The target is acetone carboxylase from Microbacteriaceae, or possibly just one domain of it. The binder is an antibody Fv, a paired heavy and light variable domain.

Target sequence: MTAQFECARADCRAAATHHIVWRNPRIHSEDRRKIWLACDEHVGFLSDYLRTRDFPVEVFEGLPE

Starting design: VH: EVQLVESGGDLVKPGGSLKLSCAASRFILSYWRMSWVRQTPDKRLEWVATIRPLSTKTYYPDSVKGRFTISRDNAKNTLYLQMSSLRSEDTAMYYCARALDGSFEYWGQGTSVTVSS VL: DVVMTQTPLSLPVSLGDQASISCRSSQSLLDSQGNNQLHWYLQKPGQSPKVLMYKVSNRASGVSDRFSGSGSGTDFTLKISRVEAEDLGVYFCSQRVQYPITFGAGTKLELK

Predicted complex (target, then binder):
Amino acid sequence: MTAQFECARADCRAAATHHIVWRNPRIHSEDRRKIWLACDEHVGFLSDYLRTRDFPVEVFEGLPE
Amino acid sequence: EVQLVESGGDLVKPGGSLKLSCAASRFILSYWRMSWVRQTPDKRLEWVATIRPLSTKTYYPDSVKGRFTISRDNAKNTLYLQMSSLRSEDTAMYYCARALDGSFEYWGQGTSVTVSS
Amino acid sequence: DVVMTQTPLSLPVSLGDQASISCRSSQSLLDSQGNNQLHWYLQKPGQSPKVLMYKVSNRASGVSDRFSGSGSGTDFTLKISRVEAEDLGVYFCSQRVQYPITFGAGTKLELK
């Protein structure tokens, strides 16, 4: 149960507090949405990882609907 | 590379107010846990405020709670510390810092605040 | 509040020496994920503090492998295997297992 809502950072088991919506434009269509879950500690790191690769990224507080 | 640049430090009298700014470069400030940490004249470090990513939730030690307010302006990519009811013990170098993995990963160069009659 | 006690407060060394700095906490720094939330910073003369080690033994980016951190619970140690001139400054430990975040008083590493 708790594993589905854990932070995506390697070796992190914290409950997610944010979600990151992104895609890899080299392989994904514009309609494709990938989701990473993130805790407070790692949402900045995870979003920055995607942004520095020029992937479209949006970050939201809370879990996805 | 990540940059944090503080400004707004000044000489103020006890009871006065001051607003510090921290301009962030090369990252989206609102996606990160951000803090203010001060270094007093005796060189001790004291944490004074934290704001959560994309949230209005903030944390303060009792020494400044009710007198200091951390905030940010996402459009300007800038962090603020509003200080009021200033006391002589608030005299310090004020740093803004970006947190990761429980530590303060990056620090600015600091801005100096002196509270003296 | 968690009290952080560093010893020694001043550590005179010769270049090439091994150095050891102790940090003790008034409460366990072990968090619910099994990590000890003990961090080390170095403040060189005229500079702001910079992260050196996080969660005891993890070196920050660009930090020499001459630095190592150990300990758990309430007792922690930072070691420098061969002191170089760029290592001189004040070392602070800090915890974030609970608010308020607190720091040790610092250990000044300086030449004899």
């Amino acid at each position: 149960m708790t594993a589905q809502f854990e932070c995506a950072r390697a070796d992190c088991r914290a409950a997610a507090t944010h979600h990151i919506v992104w895609r890899n434009p080299r392989i994904h269509s514009e309609d494709r949405r990938k989701i990473w879950l993130a805790c407070d500690e790692h949402v900045g790191f995870l979003s920055d990882y995607l942004r520095t690769r020029d992937f479209p990224v949006e970050v939201f507080e809370g879990l996805p609907e | 590379e990540v940059q944090l640049v503080e400004s707004g430090g000044d000489l103020v009298k006890p009871g006065g107010s001051l607003k510090l700014s921290c301009a962030a470069s090369r990252f989206i400030l609102s996606y990160w846990r951000m803090s203010w940490v001060r270094q007093t004249p005796d060189k001790r470090l004291e944490w004074v405020a934290t704001i959560r990513p994309l949230s209005t939730k903030t944390y303060y030690p009792d020494s400044v709670k009710g007198r200091f307010t951390i905030s940010r302006d996402n459009a300007k990519n800038t962090l603020y510390l509003q200080m009021s009811s200033l006391r002589s013990e608030d005299t310090a170098m004020y740093y803004c810092a970006r947190a990761l993995d429980g530590s303060f990963e990056y620090w600015g160069q600091g801005t100096s605040v002196t509270v003296s009659s | 509040d968690v009290v952080m006690t560093q010893t020694p407060l001043s550590l005179p060394v010769s270049l090439g020496d091994q150095a050891s700095i102790s940090c003790r906490s008034s409460q366990s720094l072990l968090d619910s994920q099994g990590n000890n939330q003990l961090h080390w910073y170095l403040q060189k003369p005229g500079q702001s503090p910079k992260v050196l080690m996080y969660k005891v033994s993890n070196r920050a980016s660009g930090v020499s492998d001459r630095f190592s951190g150990s300990g758990s619970g309430t007792d922690f140690t930072l070691k420098i295997s061969r002191v170089e001139a760029e290592d001189l400054g004040v070392y602070f430990c800090s915890q974030r297992v609970q608010y308020p975040i607190t720091f040790g008083a610092g250990t000044k590493l300086e030449l004899k």

The site spans a helix carrying V43, G44, F45, S47, D48 and R51, strand residues T17, H18, V57 to V59 and E61, and loop residues C12 to A14 and D40 to H42. Binder residues take the prefix H: for the heavy chain or L: for the light, and are numbered sequentially along each chain. Residues without a prefix belong to the target.

Nothing here has been measured: every structure and outcome is a prediction. Each variant is made from, and compared with, the best design so far, which we call the working design.

## Alanine at H:28

H:I28→A reduces predicted engagement with the target. The isoleucine, in CDR-H1, lies against R51, while alanine only grazes D48. H:Y31 picks up packing and a hydrogen bond with R51, and H:W32 a hydrogen bond to D48, but H:L54 loses touch with F60. The new contacts apparently cannot replace a hydrophobic side chain resting on the arginine.

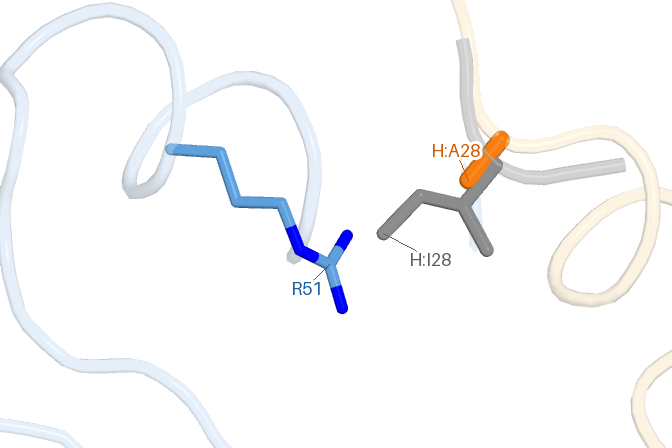
H:I28→A beside R51, with the old side chain in gray, the new one in orange and target residues in blue. Throughout, dashed lines are the polar contacts of just the one model drawn; a bond that most other predictions lack is treated as absent in the text.

## Aspartate at H:55

With H:S55→D, predicted binding drops sharply. The serine, in CDR-H2, just brushes E61, and the variant has no reliable placement on the target. A likely cause is repulsion from putting one carboxylate beside another.

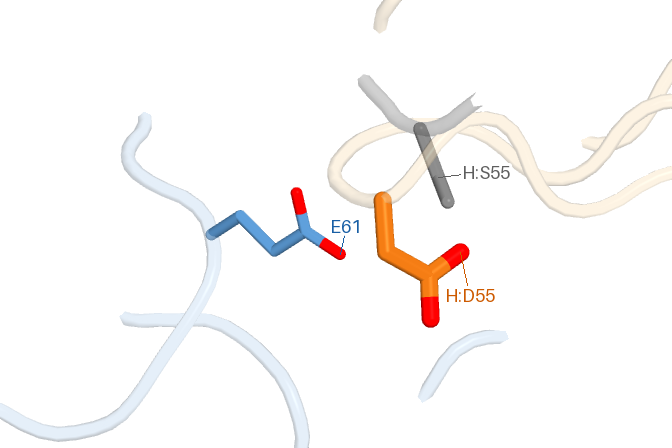
H:S55→D near E61, overlaid on the working design's pose.

## Leucine at H:31

Carrying H:Y31→L, the binder is expected to interact far more weakly. The tyrosine in CDR-H1 rests on S47 and V59, and its backbone hydrogen-bonds to that of G44. With leucine, no convincing complex emerges. This position may need more reach or a polar tip.

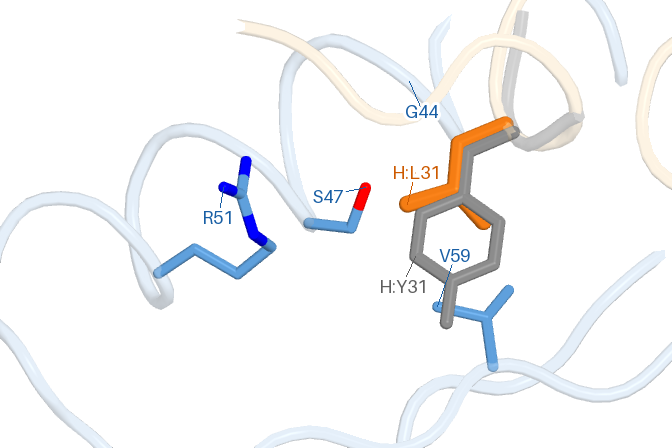
H:Y31→L overlaid on the working design's pose, with G44, S47, R51 and V59.

## A pair at H:28 and H:31

H:I28→L + H:Y31→F counts as strongly affinity-reducing in the prediction. Both edits look mild: one moves the branch point of the side chain against R51, and the other removes the hydroxyl from the ring on S47 and V59. Yet the binding pose becomes uncertain, and we cannot tell which edit is responsible.

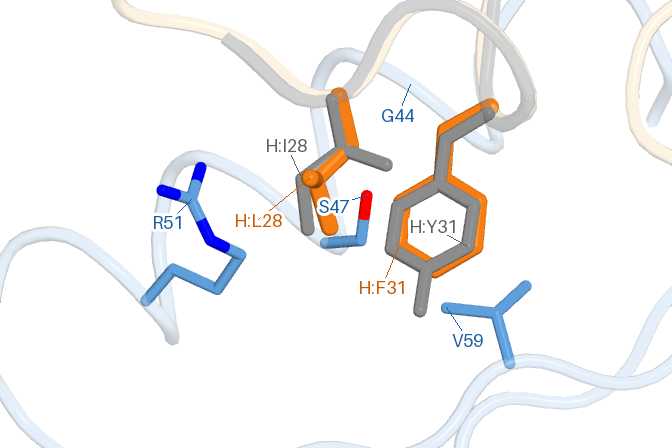
H:I28→L + H:Y31→F overlaid on the working design's pose, with G44, S47, R51 and V59.

## Tyrosine at H:54

H:L54→Y greatly reduces modelled engagement. The leucine in CDR-H2 nestles against H18, V59 and F60. Tyrosine keeps V59 and F60 but gives up H18, suggesting that a long, flat ring fits this spot less well than a compact aliphatic group.

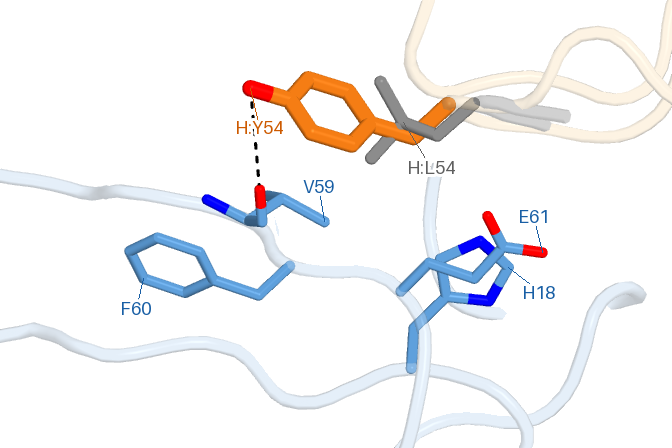
H:L54→Y among H18, V59, F60 and E61.

## Asparagine at H:52

Given H:R52→N, computed binding falls steeply. This CDR-H2 arginine leans on D40 and forms salt bridges with D40 and E61. Asparagine is shorter and neutral, and the variant finds no dependable pose. The acidic pair probably needs a long, positively charged partner.

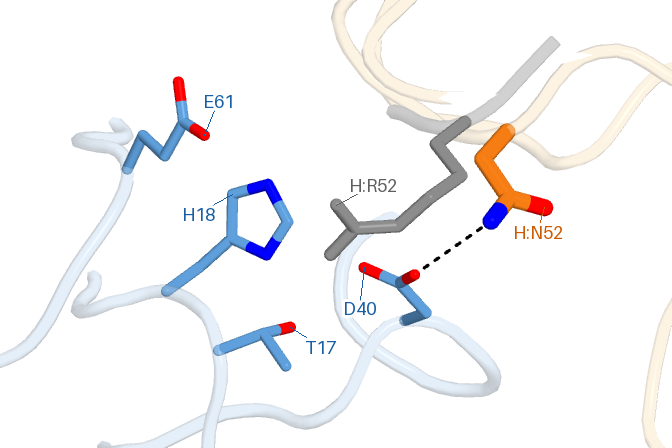
H:R52→N with T17, H18, D40 and E61.

## Arginine at H:31

With H:Y31→R, the predicted interaction is stronger, and this variant becomes the working design. Arginine keeps the backbone bond to G44 and the packing on V59, though not the contact with S47. Elsewhere, H:R26 gains a backbone hydrogen bond to R51, while L:Q33 loses its bond to the A14 backbone.

Like tyrosine, and unlike leucine, arginine offers a long nonpolar stretch ending in a polar group. That may be what suits this position, though the contacts do not fully explain the gain.

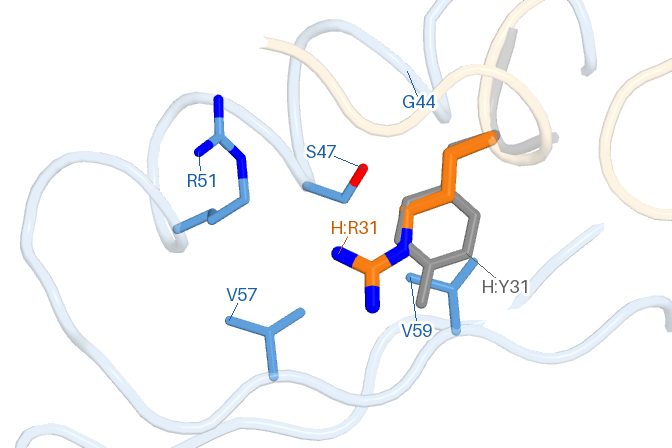
H:Y31→R with G44, S47, R51, V57 and V59.

## A pair at H:31 and L:33

H:R31→V + L:Q33→H is predicted to lower affinity substantially. Valine preserves the G44 bond and the V59 contact. In CDR-L1, glutamine had packed against R13 and hydrogen-bonded to its backbone, whereas histidine only rests on A14. The bond from H:R26 to R51 also disappears, and a new salt bridge between H:D101 and R9 evidently does not compensate. Either edit could account for the decline.

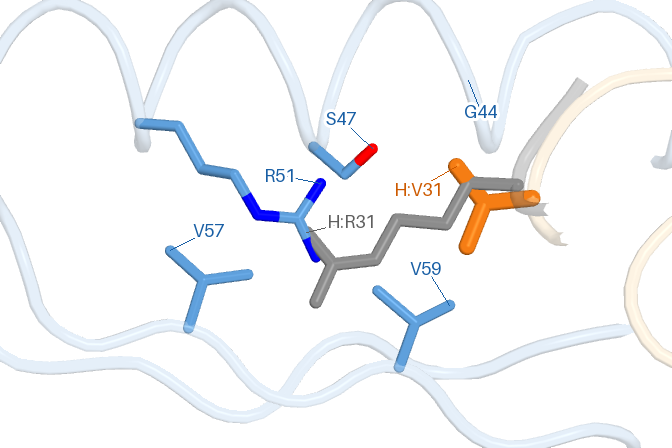
H:R31→V with G44, S47, R51, V57 and V59.

## A pair at H:26 and H:54

H:R26→V + H:L54→I improves predicted engagement, and both edits join the working design. Valine keeps the hydrogen bond to R51, which uses the binder's backbone and so needs no arginine side chain. Isoleucine holds on to H18 and V59 but leaves F60.

No added contact explains the gain. Removing a positive charge near R51 might help, as might a better fit at H:54, but the two effects cannot be separated.

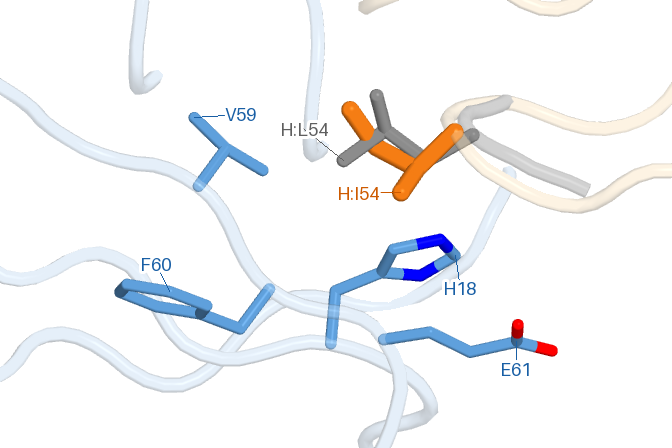
H:L54→I among H18, V59, F60 and E61.

## A pair at H:28 and H:100

Under H:I28→S + H:L100→Y, expected binding drops heavily. H:I28 had covered R51, and H:L100 in CDR-H3 had packed against F45. The variant cannot be placed with confidence. A small side chain at H:28 is suspect after the alanine result, but the bulkier tyrosine may contribute too.

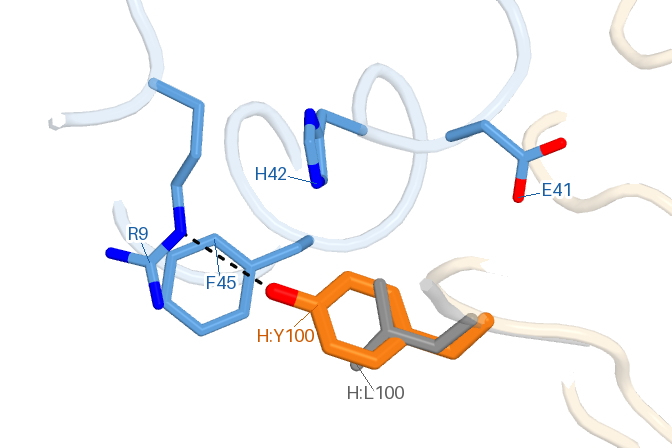
H:L100→Y with R9, E41, H42 and F45.

## A pair at H:54 and H:100

Carrying H:I54→R + H:L100→M, the binder makes a much weaker predicted interaction. A charged side chain replaces the isoleucine on H18 and V59, and a more flexible one replaces the leucine on F45. No clear pose results, and although arginine is the bigger chemical change, neither edit is tested alone.

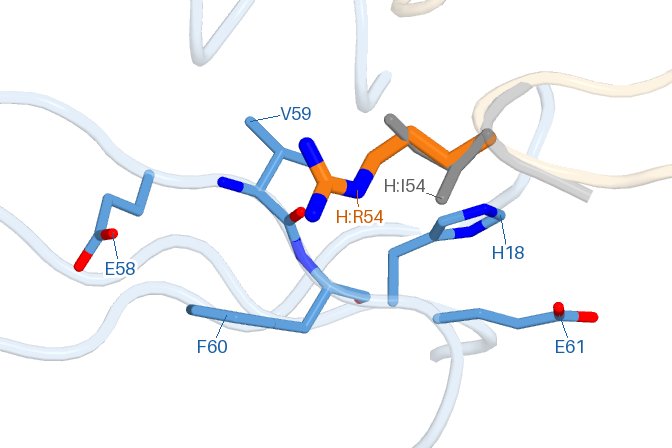
H:I54→R overlaid on the working design's pose, with H18, E58, V59, F60 and E61.

## A pair at H:53 and H:54

H:P53→T + H:I54→D comes out as strongly affinity-reducing in the model. The proline sits against H18, D40 and V43, with its backbone hydrogen-bonded to H18. Threonine keeps V43 and hydrogen-bonds to D40, but loses H18. Aspartate abandons the packing on H18 and V59 and lands near the like-charged D40, while H:I28 slips off R51. Lost packing and charge repulsion plausibly outweigh the new hydrogen bonding.

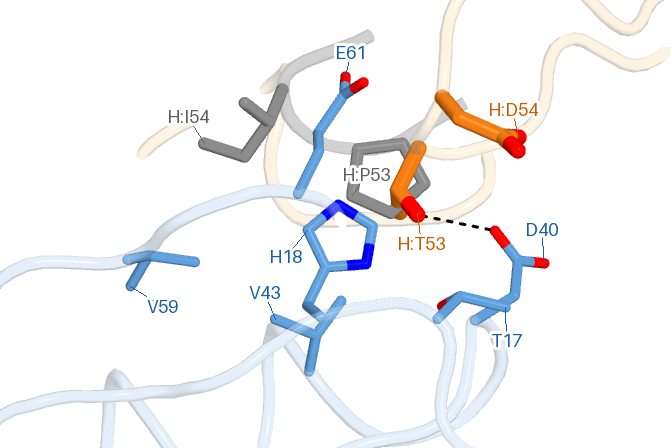
H:P53→T + H:I54→D with T17, H18, D40, V43, V59 and E61.

## Glycine at H:28

H:I28→G cuts predicted engagement severely. Without a side chain, the position makes no lasting contact with the target, and H:V26 loses its bond to R51 as well. H:R31 trades a hydrogen bond it had been making to the V57 backbone for one to S47 and a salt bridge with D48, and comes close to the positive R51. As with alanine, removing the isoleucine seems to unsettle CDR-H1 in a way that new polar contacts do not repair.

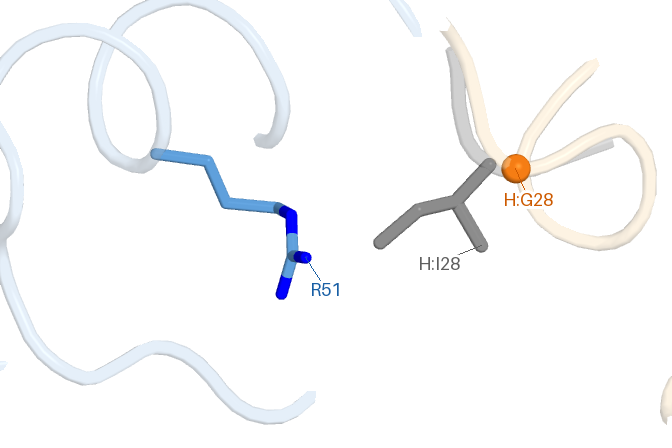
H:I28→G beside R51.

## A pair at H:52 and H:54

Given H:R52→Y + H:I54→E, modelled binding falls a long way. The pair removes the arginine that bridges D40 and E61 and puts an acid in place of the isoleucine on H18 and V59. No trustworthy pose remains. Both edits make the loop more negative, which probably suits this acidic surface poorly.

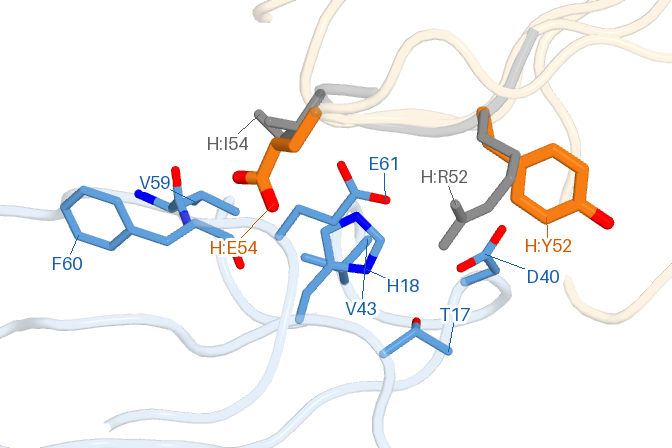
H:R52→Y + H:I54→E overlaid on the working design's pose, with H18, D40, V59, E61 and their neighbors.

## Tyrosine at H:33

With H:R33→Y, the computed interaction is far weaker. In the working design, this CDR-H1 arginine forms salt bridges with D40 and E41. Tyrosine cannot balance their charge, which likely explains why the variant has no well-defined position on the target.

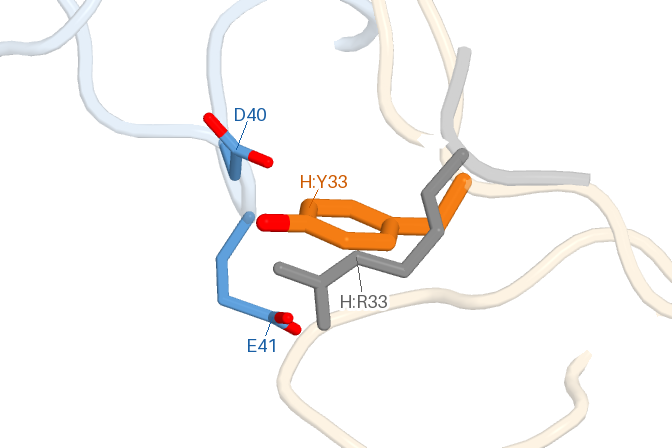
H:R33→Y overlaid on the working design's pose, with D40 and E41.

## A pair at H:31 and H:32

H:R31→F + H:W32→Y registers as a large loss of predicted affinity. H:R31 had bonded to the backbones of G44 and V57 and touched V59, while H:W32 had lain across G44, F45 and D48. The variant's pose is unresolved. Losing the polar tip at H:31 or shrinking the ring at H:32 could each be the cause.

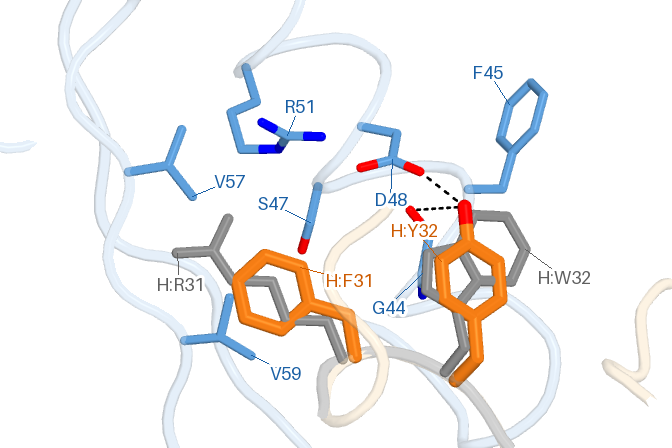
H:R31→F + H:W32→Y with G44, F45, S47, D48, R51, V57 and V59.

## Asparagine at H:101

H:D101→N reduces predicted engagement. Both residues at this CDR-H3 position hydrogen-bond to H42 and, through the backbone, to E41, so the contacts do not explain the difference. The negative charge itself may matter, perhaps by making a better partner for H42.

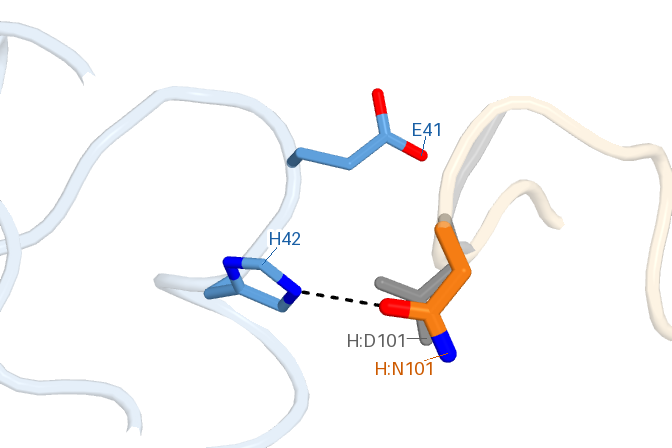
H:D101→N with E41 and H42.

## What this target wants

The best design carries H:R26→V + H:Y31→R + H:L54→I. It is predicted to bind better than the start, with moderate confidence in the modelled interface.

Final design: VH: EVQLVESGGDLVKPGGSLKLSCAASVFILSRWRMSWVRQTPDKRLEWVATIRPISTKTYYPDSVKGRFTISRDNAKNTLYLQMSSLRSEDTAMYYCARALDGSFEYWGQGTSVTVSS VL: DVVMTQTPLSLPVSLGDQASISCRSSQSLLDSQGNNQLHWYLQKPGQSPKVLMYKVSNRASGVSDRFSGSGSGTDFTLKISRVEAEDLGVYFCSQRVQYPITFGAGTKLELK

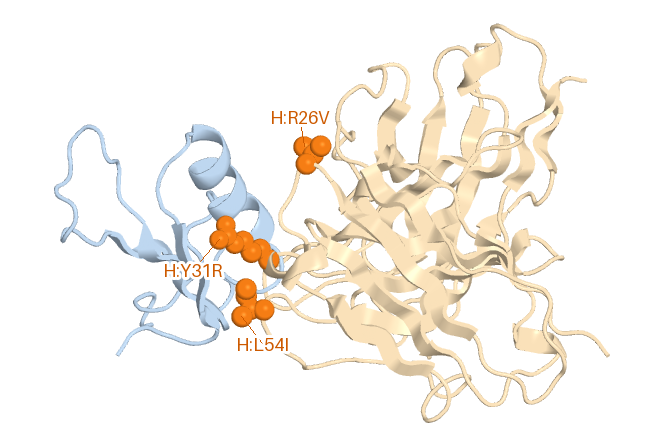
The final complex, with the target in pale blue, the binder in pale orange and side chains that differ from the start as orange spheres.

The predictions favor positive charge facing the acidic patch: H:R33 for D40 and E41, and H:R52 for D40 and E61. L:R96 also pairs with E41, though it is never varied. Nearby, they prefer serine to aspartate at H:55, which hydrogen-bonds to E61 in the final design, and aspartate to asparagine at H:101 beside H42.

Around these charges, they favor fitted hydrophobic contacts, with isoleucine at H:28 against R51 and a compact aliphatic residue at H:54 on H18 and V59. At H:31, long side chains with polar tips do best, led by arginine. H:V26, H:W32, H:P53, H:L100 and L:Q33 are reasonable to keep, although the evidence for each comes only from paired edits.

The changes to avoid, on these predictions, are shrinking H:28, neutralizing H:R33 or H:R52, putting tyrosine at H:54, and adding acidic residues to CDR-H2 near D40 and E61.